Mutating a minibinder against a bacterial YCII-related domain

The site on this bacterial YCII-related domain-containing protein posed a problem of mixed chemistry. Along a helical stretch and a neighbouring strand and loop, nonpolar side chains lay among charged ones, and a binder had to cover the former without leaving the latter short of water or partners.

Target sequence: MTTLFAIHALDRDGALPVRLAHYDAHKAFLSDTSAHGVRIVMSGPLMSDDGEAMIGSLFLVEAPDRSHVEAFNRADPFHAAGIWRAVTITRFLRRQG

Starting minibinder, 83 residues: DRELQETLAAVLAAPEEEVPRLAPRLAELFERLAARVARGEAPPGSLPELYSVTGKLYREAIKRGSPALTAIAERLYKIAHRQ

A model of the two together, with the target as the first chain:
Amino acid sequence: MTTLFAIHALDRDGALPVRLAHYDAHKAFLSDTSAHGVRIVMSGPLMSDDGEAMIGSLFLVEAPDRSHVEAFNRADPFHAAGIWRAVTITRFLRRQG
Amino acid sequence: DRELQETLAAVLAAPEEEVPRLAPRLAELFERLAARVARGEAPPGSLPELYSVTGKLYREAIKRGSPALTAIAERLYKIAHRQ
Repeated sequence: MTTLFAIHALDRDGALPVRLAHYDAHKAFLSDTSAHGVRIVMSGPLMSDDGEAMIGSLFLVEAPDRSHVEAFNRADPFHAAGIWRAVTITRFLRRQG
Repeated sequence: DRELQETLAAVLAAPEEEVPRLAPRLAELFERLAARVARGEAPPGSLPELYSVTGKLYREAIKRGSPALTAIAERLYKIAHRQ
């Protein structure tokens, strides 16, 4: 439970209406992650530099290994809705925060 | 925000041709809550509520193929992100 992973997901062009349409389902999914063996340290939308658009998702999670994080990401309603064109999962070592 | 939620429900229940008439009240209530969020004066959960309202409009707009619901959803999204 001490291994951290960063999930960096970028939206496809034109995904914003679909992302917002699935916001409630996504939030509900995130409210109970125990079935996936994942604890969310933080999460939120990635924003364009001018702050006008959501362009992706960022999660920092604790999980036993990468495969749990992959399963968690695939189970997210955002994944099924096809909003992400690129997802990167990278192990993270917390130095501060 | 009770008034915002009641107005949202009315808009979602309205026929397409009535949505534009109801949209200004929804936008007004939304903007007032968004301004309070921007000032740090809104209750906890207010920012998620703004996104949920916008999301429900988009979901219904997609379901019905509604230009009117799409227009108000886009307006509300811009309000939330320009505050």

At the start, the binder's third helix set Tyr51 against target Tyr23 and Met54, Ser52 against Tyr23 and Asp24, Tyr58 against Pro17, Leu20 and Ala21, and Arg59 against Ala21. From the fourth helix, Tyr77 touched target Leu16 and Leu20 and hydrogen-bonded to the backbone of Glu52 and Met54, while binder His81 rested on target Glu52.

Every statement about binding comes from a predicted interface, so structures and outcomes alike were computed, not measured. Each variant was made from, and compared with, the best design so far, called the working design.

1. With aspartate in place of Pro48, in the binder's third helix, predicted affinity was far higher than at the start. Proline had only grazed target Tyr23 and Lys27, whereas aspartate hydrogen-bonded to the tyrosine and formed a salt bridge with the lysine. Binder Ile62 also gained contact with target Val18. Pairing opposite charges probably helped, and the mutation was carried forward.

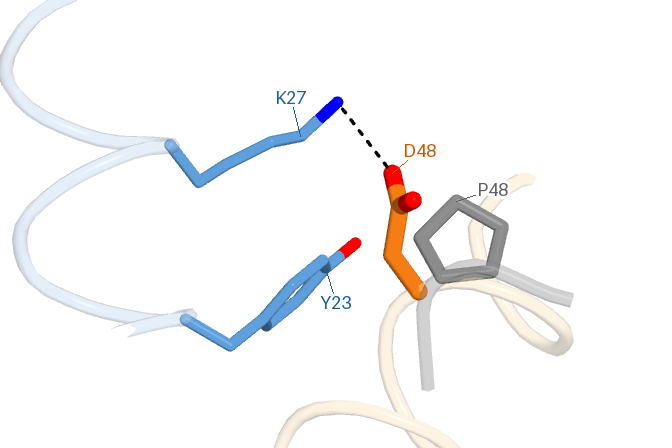
Aspartate (orange) in place of binder Pro48 (gray), with target Tyr23 and Lys27 in blue. Here and below, any dashes link polar atoms that lie close in one sampled model; the text goes by what most predictions agree on, which may be fewer bonds.

2. The variant with methionine in place of Ser52, in the third helix, was expected to bind far less tightly than the working design. Serine had nestled against target Tyr23 and hydrogen-bonded to Asp24. Methionine could not be placed reliably, so it is only an inference that a longer side chain with no hydrogen-bond donor suited this spot poorly.

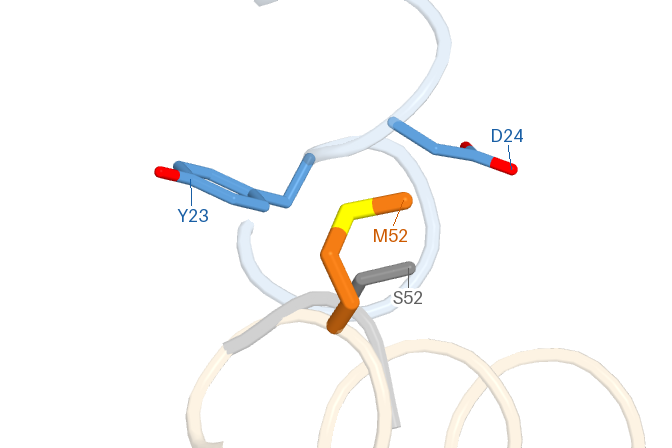
Methionine in place of binder Ser52, with target Tyr23 and Asp24.

3. For tryptophan in place of Ile62, farther along that helix, predicted binding moved sharply downward. Isoleucine had covered target Pro17 and Val18, but tryptophan found no lasting partner. Binder Ser52 and Tyr58 also lost their packing against target Tyr23 and Ala21, respectively, suggesting that the bulky ring disturbed the seating of the helix.

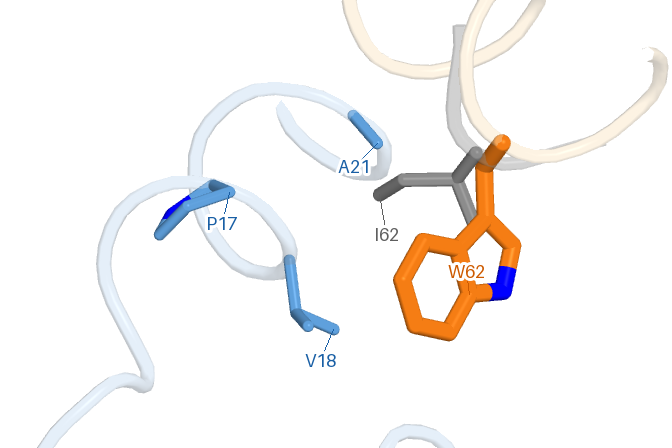
Tryptophan in place of binder Ile62, with target Pro17, Val18 and Ala21.

4. Alanine in place of Gly55, in the third helix, greatly lowered computed affinity. Glycine had lain just within reach of target Leu20 and Ala21, and the variant gave no trustworthy bound arrangement. Where helices approach closely, even one added methyl group can be too much, which may have happened here.

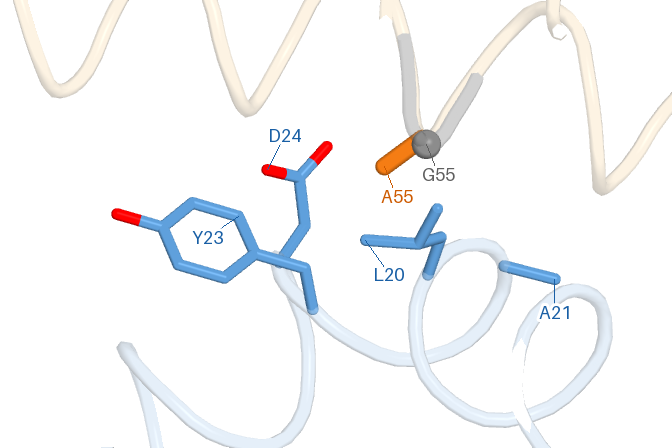
Alanine in place of binder Gly55, with target Leu20, Ala21, Tyr23 and Asp24.

5. When lysine was introduced in place of Arg82, in the fourth helix, predicted binding stayed about the same. Neither side chain held a steady contact with the target, and the exchange preserved the positive charge. The working design kept arginine.

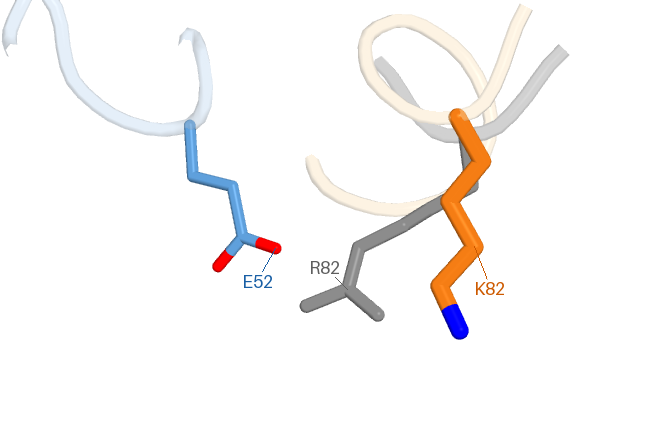
Lysine in place of binder Arg82, with target Glu52.

6. With leucine in place of Ile62, modelled affinity was lower than the working design's. Leucine still reached target Val18 but lost Pro17, although binder Asp48 gained packing against target Tyr23. The two isomers differ in where they branch, so shape probably mattered here as well as nonpolar character.

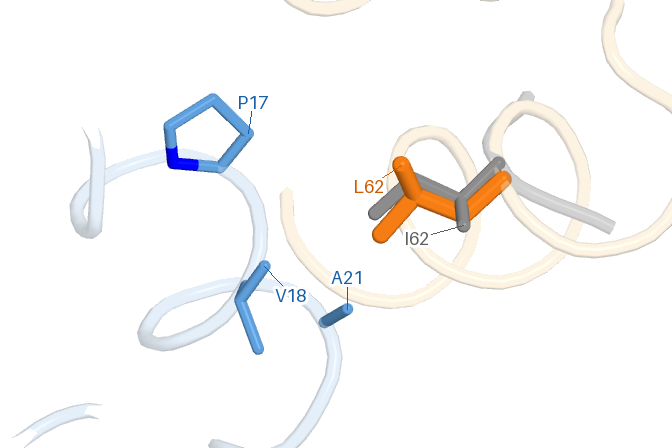
Leucine in place of binder Ile62, with target Pro17, Val18 and Ala21.

7. The variant with tryptophan in place of Tyr51, in the third helix, was expected to bind more tightly. Tryptophan kept tyrosine's contacts with target Tyr23 and Met54 and added Leu20, plausibly filling this nonpolar patch more completely. Binder His81 also gained packing against target Glu52 and hydrogen bonds to that residue and the Gly51 backbone. This variant became the working design.

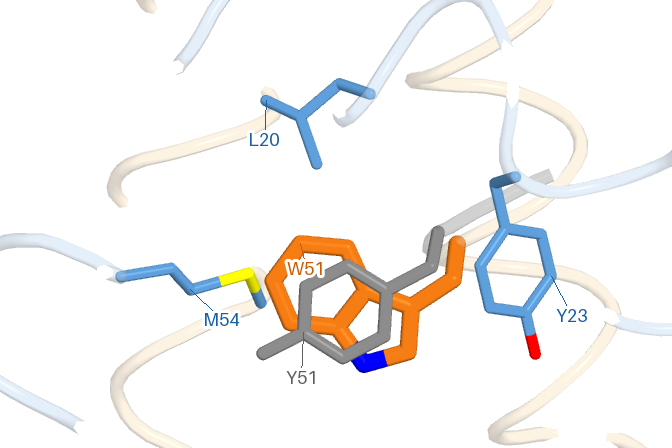
Tryptophan in place of binder Tyr51, with target Leu20, Tyr23 and Met54.

8. For valine in place of Asp48, the direction of predicted binding was steeply downward. Valine still leaned on target Lys27 but could form neither the salt bridge with it nor the hydrogen bond to Tyr23. Nonpolar contact was apparently a poor substitute for a carboxylate.

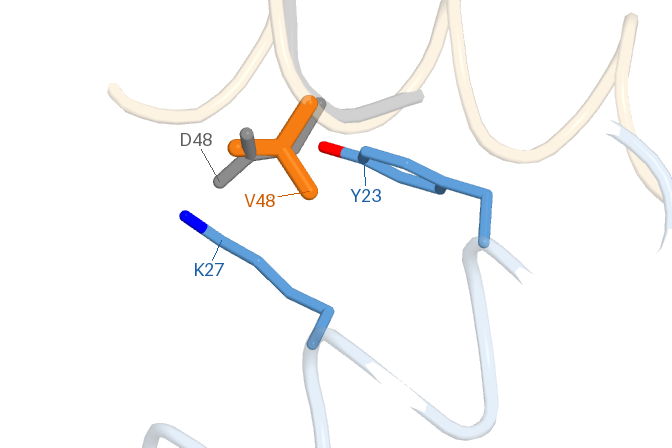
Valine in place of binder Asp48, with target Tyr23 and Lys27.

9. Alanine in place of Arg59, in the third helix, left computed affinity essentially unchanged. Both residues touched target Ala21, which suggested that this contact needed neither arginine's length nor its charge. The mutation was not carried forward.

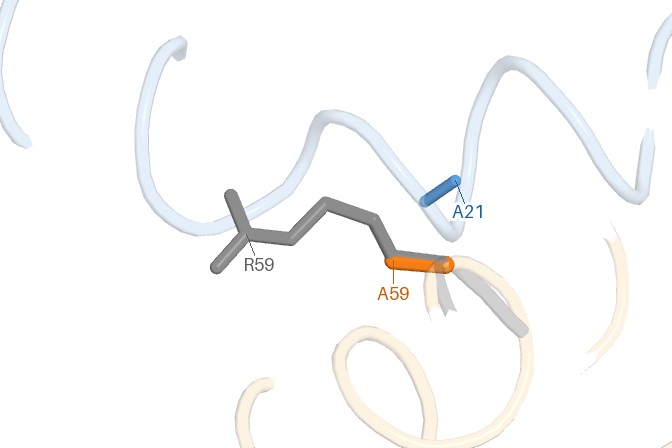
Alanine in place of binder Arg59, with target Ala21.

10. When valine was put in place of Arg59, predicted binding weakened greatly. No dependable structure showed what became of the contact with target Ala21. Since alanine had been tolerated, the likelier cause was valine's branching next to the backbone, which suits helices poorly and can crowd a close interface.

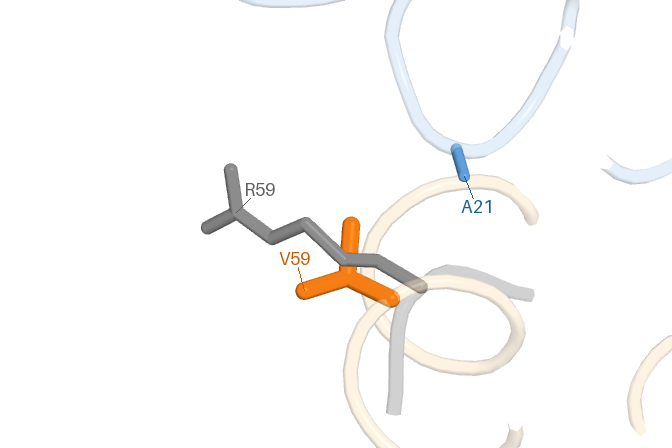
Valine in place of binder Arg59, with target Ala21.

11. With glycine in place of Arg82, modelled affinity was lower. Neither residue engaged the target consistently, but the adjacent binder His81 lost its hydrogen bond to target Glu52. Flexible glycine may have loosened the end of the fourth helix in a way that lysine had not.

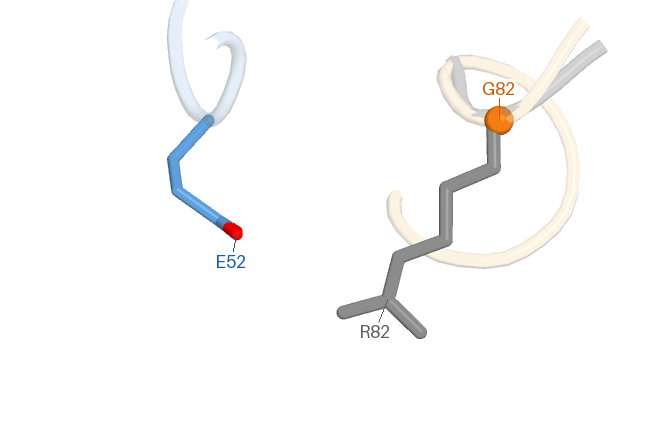
Glycine in place of binder Arg82, with target Glu52.

12. The variant with tryptophan in place of Arg59 was expected to bind less tightly. The ring kept the contact with target Ala21 and added one with His22, so the contacts alone did not explain the decline. Touching more of the target was no guarantee of a better prediction.

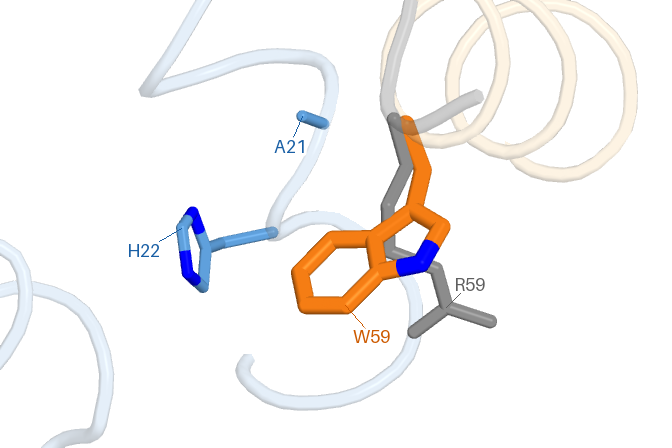
Tryptophan in place of binder Arg59, with target Ala21 and His22.

13. For isoleucine in place of His81, in the fourth helix, predicted binding moved upward. Histidine's contacts with target Gly51 and Glu52, in the loop, gave way to packing against Met47, in the strand. Burying nonpolar surface may have been worth more than hydrogen bonds that competed with water. The mutation joined the working design.

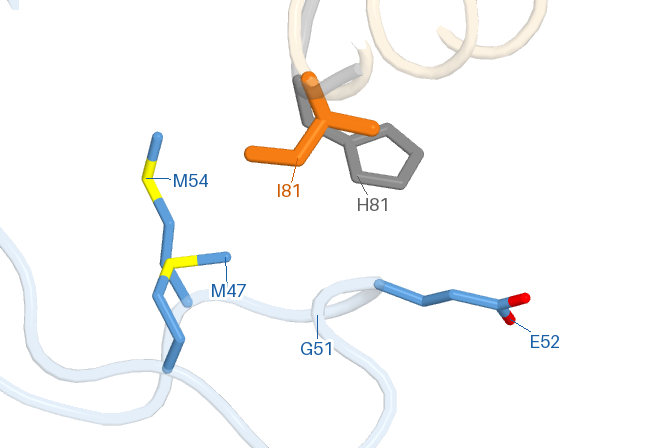
Isoleucine in place of binder His81, with target Met47, Gly51, Glu52 and Met54.

14. Arginine in place of Ser52 lowered computed affinity. It kept the packing against target Tyr23 and replaced serine's hydrogen bond to Asp24 with a salt bridge, but binder Lys56 lost its own bridge to that aspartate. Arginine seemed to displace an existing partner while adding bulk where a small residue had fitted.

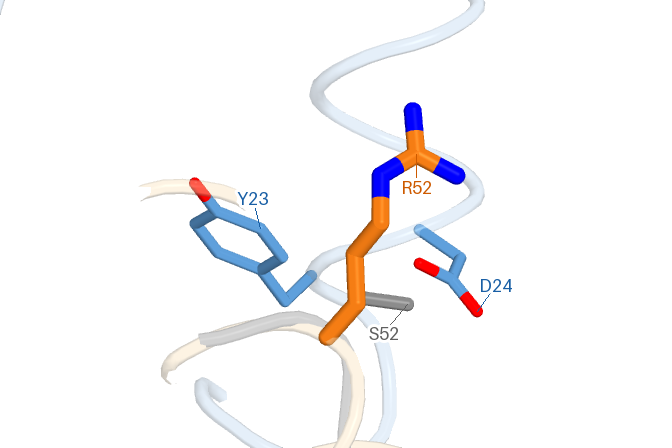
Arginine in place of binder Ser52, with target Tyr23 and Asp24.

15. When leucine was introduced in place of Asp48, predicted binding weakened. Leucine merely brushed target Tyr23 and Lys27, giving up the hydrogen bond and the salt bridge. As with valine, removing the negative charge was a likely cause.

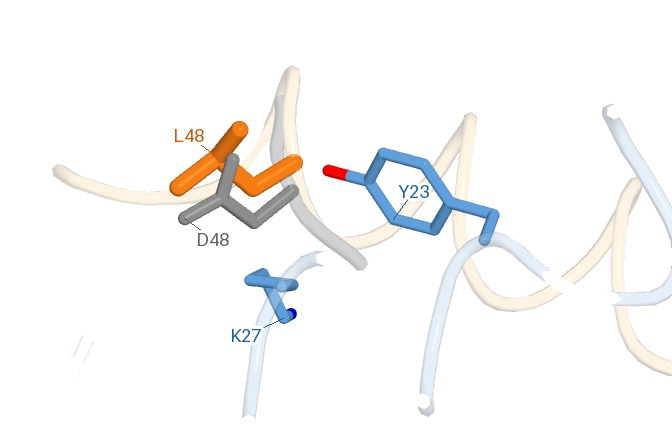
Leucine in place of binder Asp48, with target Tyr23 and Lys27.

16. With glutamate in place of Asp48, modelled affinity was about the same. Glutamate made only glancing contact with target Tyr23 and Lys27, yet avoided leucine's penalty. A negative charge near the lysine may therefore have mattered more than aspartate's exact bonds. The working design kept aspartate.

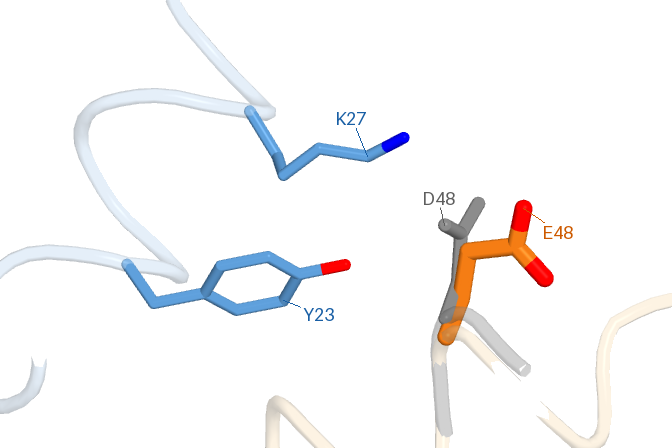
Glutamate in place of binder Asp48, with target Tyr23 and Lys27.

17. The variant with lysine in place of Arg59 was expected to bind about as well as the working design. Lysine, similarly flexible and comfortable in a helix, preserved the contact with target Ala21. Binder Lys56 lost its salt bridge to target Asp24 at no evident cost, so that loss alone probably did not explain variant 14. Arginine was retained.

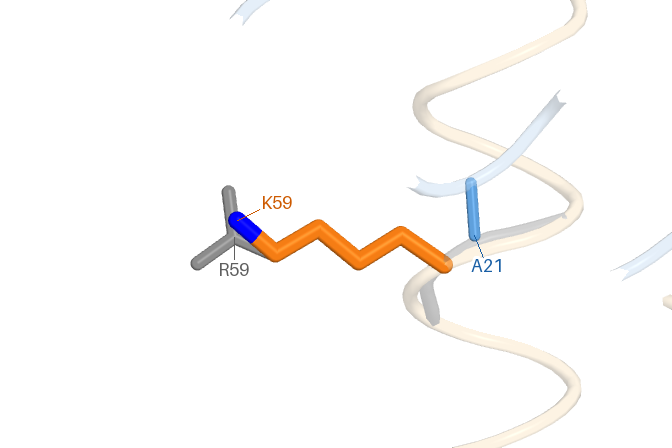
Lysine in place of binder Arg59, with target Ala21.

The best design overall carried aspartate in place of Pro48, tryptophan in place of Tyr51 and isoleucine in place of His81. Its interface was modelled with confidence, and its predicted binding was far better than the starting design's.

Final sequence: DRELQETLAAVLAAPEEEVPRLAPRLAELFERLAARVARGEAPPGSLDELWSVTGKLYREAIKRGSPALTAIAERLYKIAIRQ

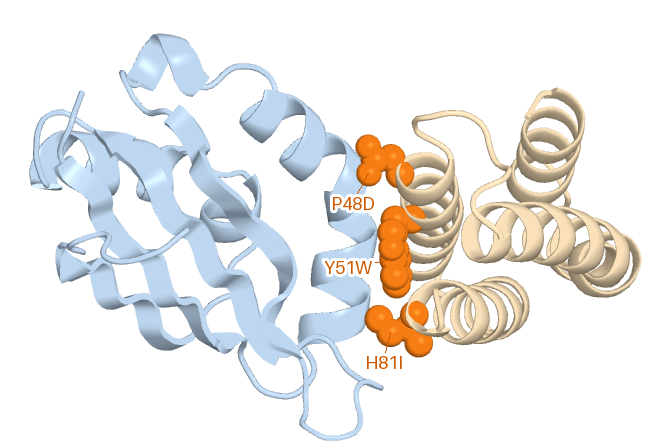
The final complex, with the target pale blue, the binder pale orange and the side chains that differ from the start as orange spheres.

On the binder's third helix, the predictions favored an acidic residue at 48 near target Lys27, tryptophan at 51 across target Leu20, Tyr23 and Met54, a small hydrogen-bonding serine at 52 beside target Asp24, glycine at 55, and isoleucine at 62 against target Pro17 and Val18. On the fourth helix, they favored nonpolar isoleucine at 81 against target Met47. Binder Tyr58 and Tyr77 made the same contacts in the starting and final designs, though neither was varied, and position 59 accepted arginine, lysine or alanine. The predictions disfavored nonpolar residues at 48, added bulk at 52 or 55, valine or tryptophan at 59, leucine or tryptophan at 62, and glycine at 82.